# An antibody Fv against a putative glycosyl transferase

The target was a putative glycosyl transferase from Gammaproteobacteria, possibly a single domain of it. The site ran from a short helix and its following loop, across a strand, to a second helix.

Target sequence: MSALLQRQKRAQALPTPFVSVVCPTYNRREFLPYLLYIWQYQDYPADKRELIILDDSPASNADLIAMMSDPSQPNVRYIHSPERLVLGQKRNMLNELATGEYIICFDDDGLLRAE

Starting Fv: VH: QVQLVQSGAEVKKPGASVKVSCKASGYTFTSYYYSWVRQAPGQGLEWMGVIGANGRTRYAQKLQGRVTMTTDTSTSTAYMELRSLRSDDTAVYYCARDDVDYFDVWGQGTTVTVSS VL: DIQMTQSPSSLSASVGDRVTITCRASEDLRILVSWYQQKPGKAPKLLIYAAKLLQTGVPSRFSGSGSGTDFTLTISSLQPEDFATYYCQQSRRRWTFGQGTKLEIK

Predicted starting complex, target first:
Amino acid sequence: MSALLQRQKRAQALPTPFVSVVCPTYNRREFLPYLLYIWQYQDYPADKRELIILDDSPASNADLIAMMSDPSQPNVRYIHSPERLVLGQKRNMLNELATGEYIICFDDDGLLRAE
Amino acid sequence: QVQLVQSGAEVKKPGASVKVSCKASGYTFTSYYYSWVRQAPGQGLEWMGVIGANGRTRYAQKLQGRVTMTTDTSTSTAYMELRSLRSDDTAVYYCARDDVDYFDVWGQGTTVTVSS
Amino acid sequence: DIQMTQSPSSLSASVGDRVTITCRASEDLRILVSWYQQKPGKAPKLLIYAAKLLQTGVPSRFSGSGSGTDFTLTISSLQPEDFATYYCQQSRRRWTFGQGTKLEIK
């Protein structure tokens, strides 16, 4: 009971919860290096976070993700859908992929949502 | 065209080491991770570890201390070395191109037999 | 770490049959599961990723479903070339495979 209550405290006063940052993207290959750079240098424990990119571009950008990511460092997940997805499908799939206690949506049009 | 070609079969004695090579062609070598997966005779698949484009690695805990993975970007080749071989290390060893969460291109496999 | 248990361990089926292979995880995986096909003497081949997405070049008779701890690979109309062993793999934490399901065409 008390360990769970400590986890309910605000972030600055609580243990570090596991956070999923989710990013839907489409035909924004030039944005991905910027996203991965920001992700690399977040001031949050690497073992307590994951970045999930759902990309429904015609061609996969996995090569860029692999080149700019590190298997020993913060979790990056990249899922390519060869079929174009409507926004609701992308959001649902990102929620199905996310493993974090909290979900933060980072849209490539500049929207950021905490969940 | 996109392929991974591995070095040939090896027969080793217990206590020896083996180093398997995996040469990539048809794509930019440094744009991918490389995982190693082994399969003992009649058994399933066992993930051994991964090496990323920057040379950083992550190993299966069971193999920590006995395995070393490296790359040579000038030859587009990934390497896996397993030391202190035991008879239960007898397996087919695969390299696989790691598409960040799943293995989309596999080498043909390298049979390593450890016998006295 | 995360255990993946497949069932059945083997089965026989006829051409044209609908075949279902299941995979159960010891932990919640969300949809972080992939499926592979391995023919005798060959390397594994990726079929399905993210539980339900079909890899390019894989016939549409293959499909995947599930989330959490229970996952299913389905072949809607079995073909002679589908004789193989099938493996599930979890990618939530580096990485484990199921023990395999051997499919024999009969």

All structures and binding outcomes here were computed, and none was measured. Binder residues carry HC or LC for heavy or light chain, while target residues have no prefix, and numbering is sequential along each chain. Each step was made on the template, the best design up to that point.

At the start, the heavy chain covered target residues D63 to P71 and reached Y78. The light chain lay over R77 to H80 and M93 to T99.

## The two ends of the site

Step 1, HC R56H/R58L with LC R30Y, ranked far lower. HC R56 had formed a salt bridge with D70, HC R58 had grazed P71, and LC R30 had hydrogen-bonded to the backbone of N95 and A98. The variant could not be placed reliably on the target. Losing polar contacts at both ends of the site was a plausible cause.

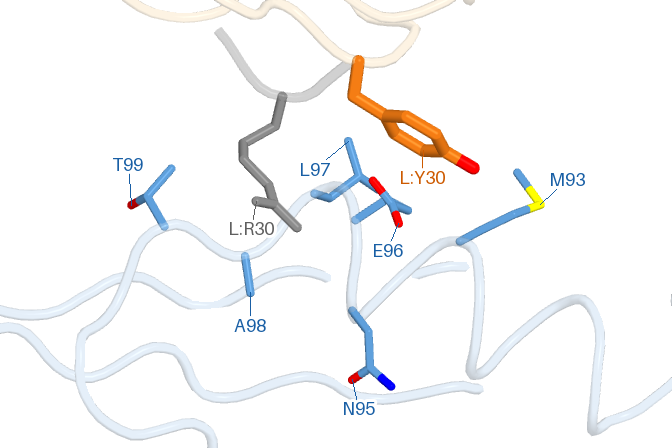
LC R30Y beside target N95, A98 and T99, with the old side chain gray, the new one orange and target residues blue, as in all close-ups. Throughout, dashed lines are the polar contacts of just the one model drawn; the text goes by what most predictions agree on, which may be fewer bonds.

In step 2, HC Y32L/V50K/Y102G with LC K52V greatly reduced predicted binding, again leaving no convincing pose. Both tyrosines had been marginal contacts, but HC V50 had rested on P71 and LC K52 had paired with E96. Lysine is a poor partner for a proline ring and valine cannot pair with an acid, so either might have mattered.

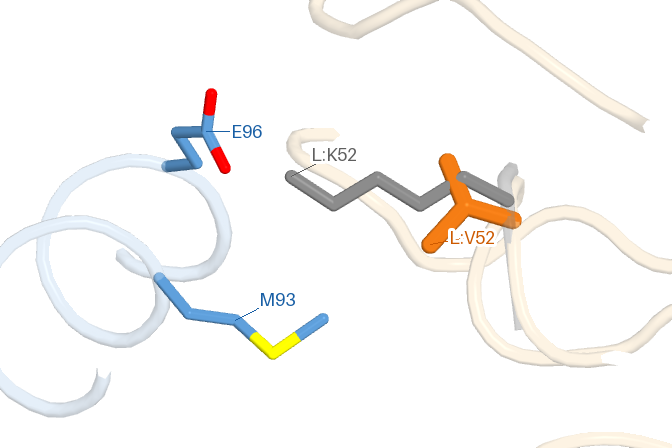
LC K52V near target M93 and E96, with the variant laid onto the earlier pose.

Step 3 combined HC R58Q/Y102S with LC L32Q/L53V and ranked far worse, with no dependable complex. The heavy-chain residues had hardly met the target, whereas LC L32 had packed against R77 and LC L53 against M93. Making one leucine polar and shortening the other may have weakened that packing.

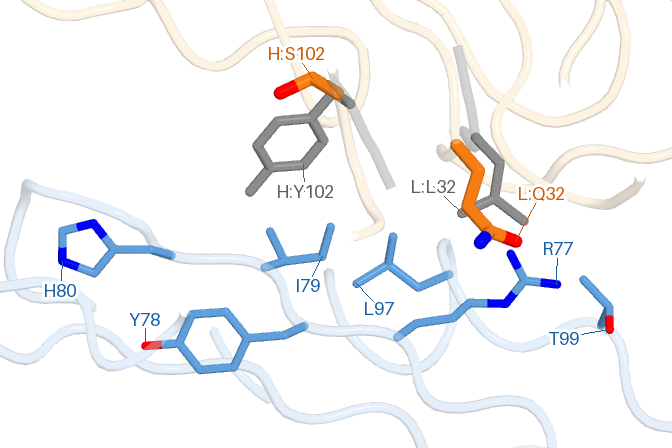
LC L32Q and HC Y102S around target R77 to H80 and L97, with the variant laid onto the earlier pose.

## CDR-H3 and the light-chain face

For step 4, HC D99V, the predicted effect was strongly positive, and the variant became the template. The aspartate had only brushed A62, and valine packed against it. HC A53 also gained M67 and LC R30 gained L97, although HC V100 lost I65. A nonpolar side chain probably suited this spot because it spared the cost of shielding a carboxylate from water beside an alanine.

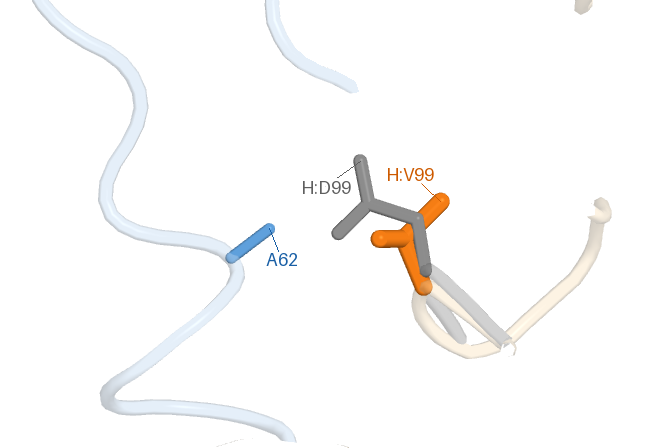
HC D99V next to target A62.

Step 5, HC V100I with LC I31L/L32Y/K52R, improved predicted binding and was carried forward. HC I100 kept A66 and recovered I65. LC Y32 still lay against R77, but also packed on L97 and hydrogen-bonded to its backbone. LC L31 kept the packing on M93, E96 and L97 without the earlier backbone bond to E96, and LC R52 kept the E96 salt bridge while losing M93. The extra reach of the isoleucine and tyrosine offered a likely explanation, though neither was introduced alone.

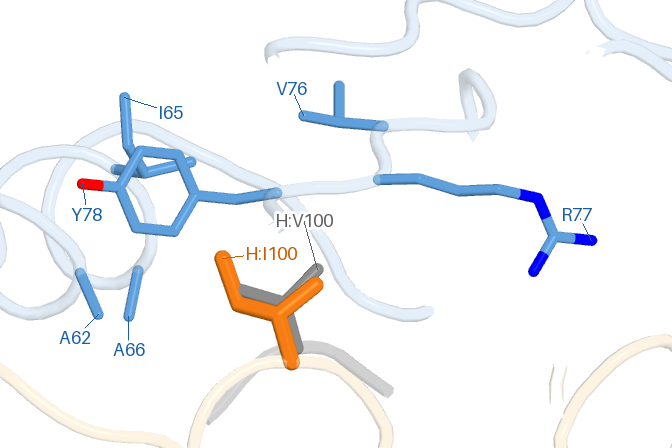
HC V100I among target I65, A66 and Y78.

LC Y32E, in step 6, ranked far lower. Glutamate formed a salt bridge with R77 but gave up both the packing and the hydrogen bond at L97. Nearby, HC D101 lost its own bridge to R77, LC S91 lost its backbone bond to it, and LC R92 came close to its like charge. The ring and hydroxyl appeared to be worth more here than a complementary charge.

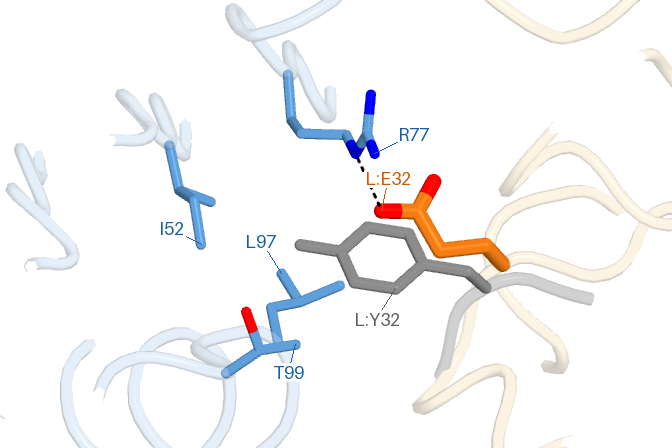
LC Y32E between target R77 and L97.

## Around the target's D70 loop

Step 7, HC Y33F, left predicted binding essentially unchanged, so the template stayed. Phenylalanine kept the packing on A66, S69 and P71 but could not hydrogen-bond to the backbone of D70. This suggested that the hydroxyl added little to what the ring supplied.

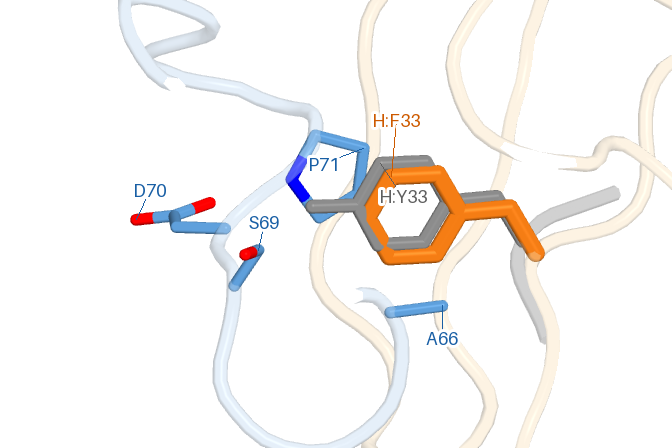
HC Y33F against target A66, S69, D70 and P71.

The changes of step 8, HC R56W with LC S91P/R92S, were predicted to impair binding severely. Tryptophan packed on D70 and P71, but the salt bridge disappeared, as did the contact of HC V50 with P71. LC positions 91 and 92 both lost their backbone bonds to R77 and no longer held the target steadily. Proline may have reshaped CDR-L3, showing how a side-chain change could cost a main-chain contact.

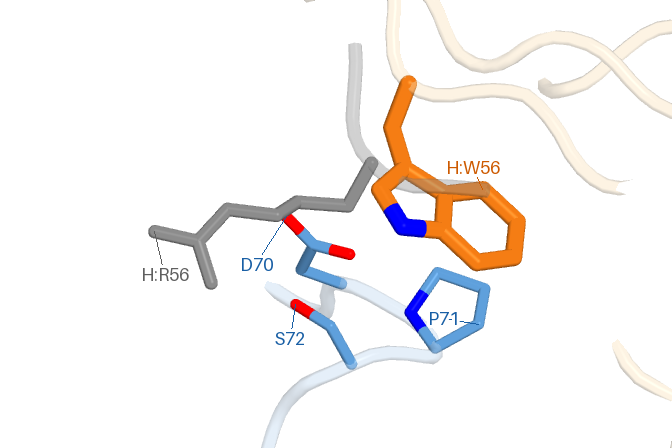
HC R56W beside target D70, P71 and S72.

Step 9, HC G52H/I100L with LC L31D/R92K, ranked far worse and yielded no trustworthy pose. Histidine added bulk where glycine had skimmed P71, and aspartate put a charge where leucine had met M93, L97 and the acidic E96. Both looked riskier than the conservative swaps at HC I100, on I65 and A66, and LC R92, on R77 and T99, but their effects could not be separated.

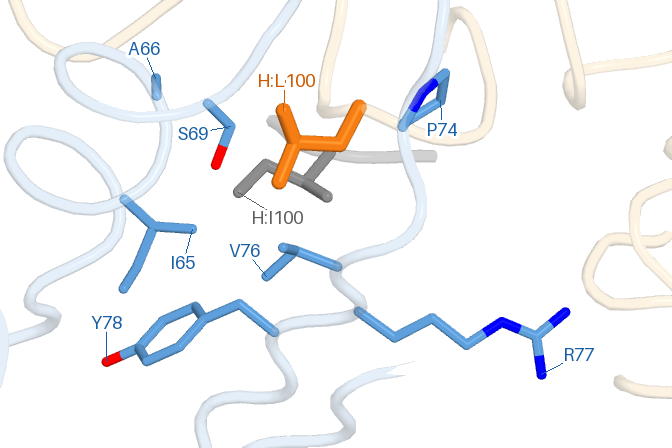
HC I100L near target I65, A66 and Y78.

## The target's D63, R77 and E96

Predicted binding was reduced in step 10, HC S31E with LC L31I/Y32I/L54G. HC E31 still packed on D63 but now set one acid against another. LC I32 kept R77 and lost L97, while LC R30 slipped off E96 and L97. LC positions 31 and 54 kept much the same contacts, leaving repulsion and the missing tyrosine as the likelier causes.

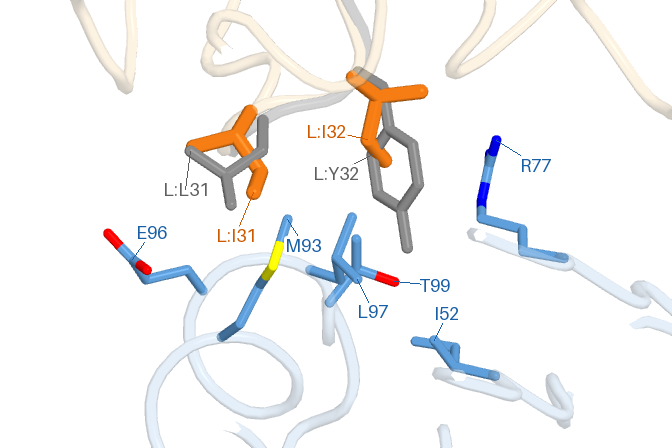
LC L31I/Y32I with target R77, M93, E96 and L97.

Step 11, HC D101Y, ranked level with the template and was not kept. It traded a salt bridge with R77 for packing on P74. Either the bridge contributed little or the new contact made up for it, so its loss alone seemed unlikely to explain step 6.

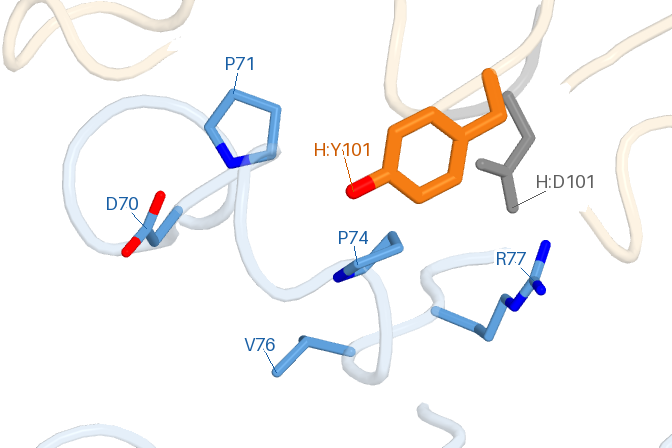
HC D101Y near target P74 and R77.

In step 12, HC S31E/R56K with LC Y32N/L54G ranked far lower, with no reliable placement. It shared two changes with step 10, including the acid facing D63. In addition, the small asparagine probably could not span R77 and L97, and lysine may have paired less well with D70 than arginine had.

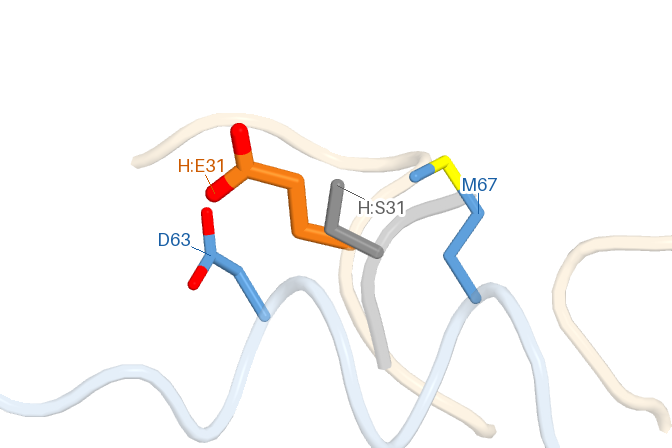
HC S31E beside target D63 and M67.

The predicted effect of step 13, HC S31R with LC R30K/R52Y, was negative. HC R31 gained a salt bridge with D63 and packing on M67, but also approached the target's positive R29. LC K30 packed on L97 and T99 without the backbone bond to A98. LC Y52 exchanged the E96 salt bridge for packing on M93, although LC S67 picked up a hydrogen bond to E96. The gains evidently did not cover the losses.

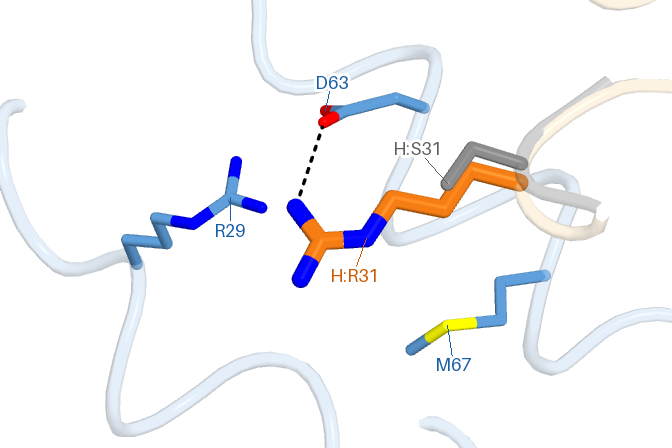
HC S31R among target R29, D63 and M67.

## The heavy-chain loops and CDR-L1

Step 14, HC Y33W/V99I/Y102N, ranked higher and became the template. Tryptophan covered A66, S69, D70 and P71, and hydrogen-bonded to the backbone of A66 instead of D70. HC I99 packed on A62, which the valine had only skimmed in the preceding template. HC N102 gave up a faint contact with Y78, and LC Y49 gained packing on H80. Fuller coverage of the helix and loop probably helped, though the credit belonged to the set.

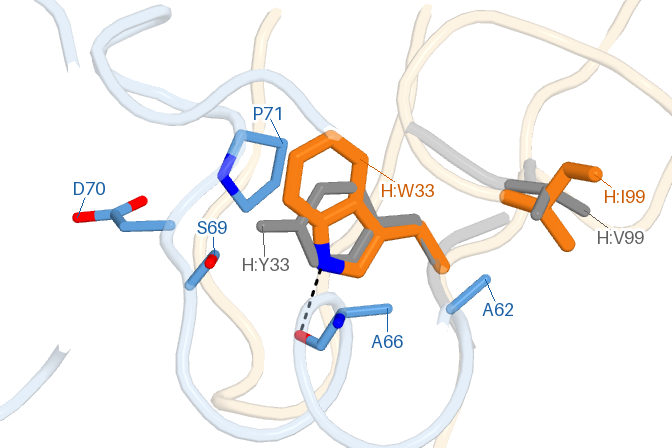
HC Y33W/V99I along target A62, A66, S69, D70 and P71.

With HC T30S/N54S/T57A and LC R94G, step 15 made no appreciable difference to predicted binding and was set aside. HC S54 gained a hydrogen bond to D70, while LC G94 lost the arginine's bond to the backbone of P71. HC positions 30 and 57 stayed at the fringe, by M67 and S72. The effects were presumably small or offsetting.

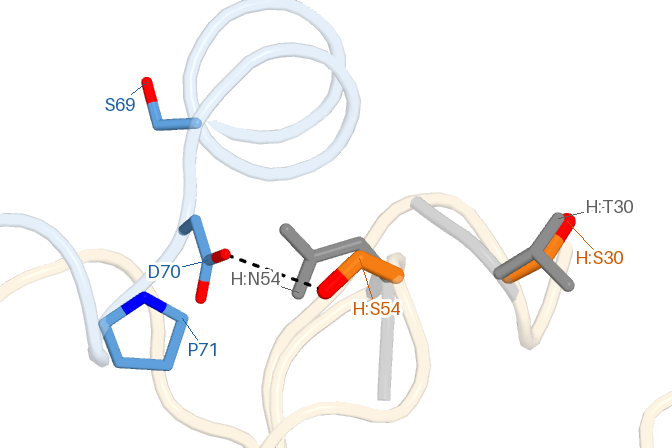
HC N54S/T30S, with target S69, D70 and P71 drawn.

Step 16, HC T30I/Y32L with LC Y32R, ranked worse. The heavy-chain contacts with M67 and D63 hardly altered. LC R32 kept the backbone bond to L97 and found a salt bridge with E50, but lost the L97 packing and sat against the like-charged R77. Those two costs were the most plausible explanation.

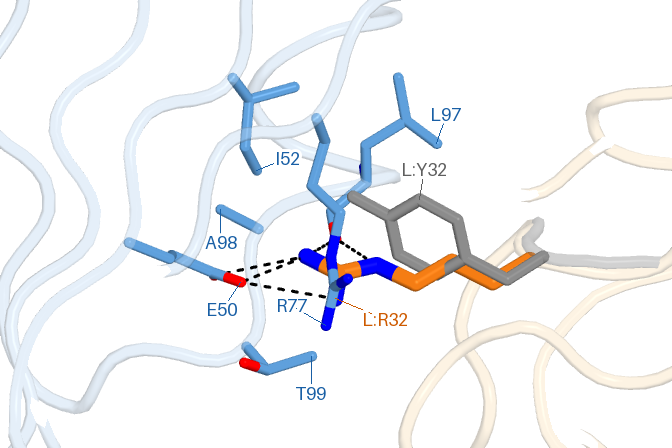
LC Y32R among target E50, R77 and L97.

## What the target wanted

The best design came from step 14. It carried HC Y33W/D99I/V100I/Y102N and LC I31L/L32Y/K52R, ranked far above the start and had a confidently predicted interface.

Final Fv: VH: QVQLVQSGAEVKKPGASVKVSCKASGYTFTSYWYSWVRQAPGQGLEWMGVIGANGRTRYAQKLQGRVTMTTDTSTSTAYMELRSLRSDDTAVYYCARDIIDNFDVWGQGTTVTVSS VL: DIQMTQSPSSLSASVGDRVTITCRASEDLRLYVSWYQQKPGKAPKLLIYAARLLQTGVPSRFSGSGSGTDFTLTISSLQPEDFATYYCQQSRRRWTFGQGTKLEIK

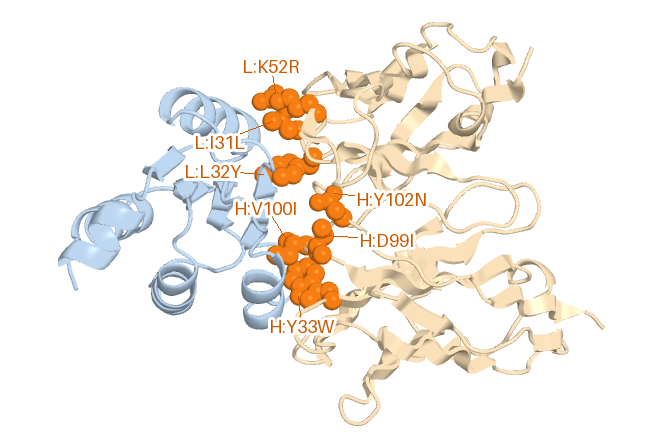
The final complex, with the target pale blue, the binder pale orange and side chains that differ from the start as orange spheres.

The predictions favored branched nonpolar side chains at HC 99 and 100, facing A62, I65 and A66, and an aromatic ring at HC 33 over A66 to P71. On the light chain they favored tyrosine at LC 32, spanning R77 and L97, with nonpolar residues at LC 31 and 53 against M93. Single changes supported the choices at HC 99 and LC 32 most directly.

The best design also kept HC R56 paired with D70, LC R52 paired with E96, LC R30 bonded to the A98 backbone, and the CDR-L3 backbone bonded to R77. Variants that disturbed these ranked lower, though always with other changes present.

The predictions argued against an acid at HC 99, either charge at LC 32 and, less firmly, either charge at HC 31 or proline at LC 91. New salt bridges did not rescue any design that had given up packing or hydrogen bonds elsewhere, and close nonpolar or aromatic coverage was the better guide.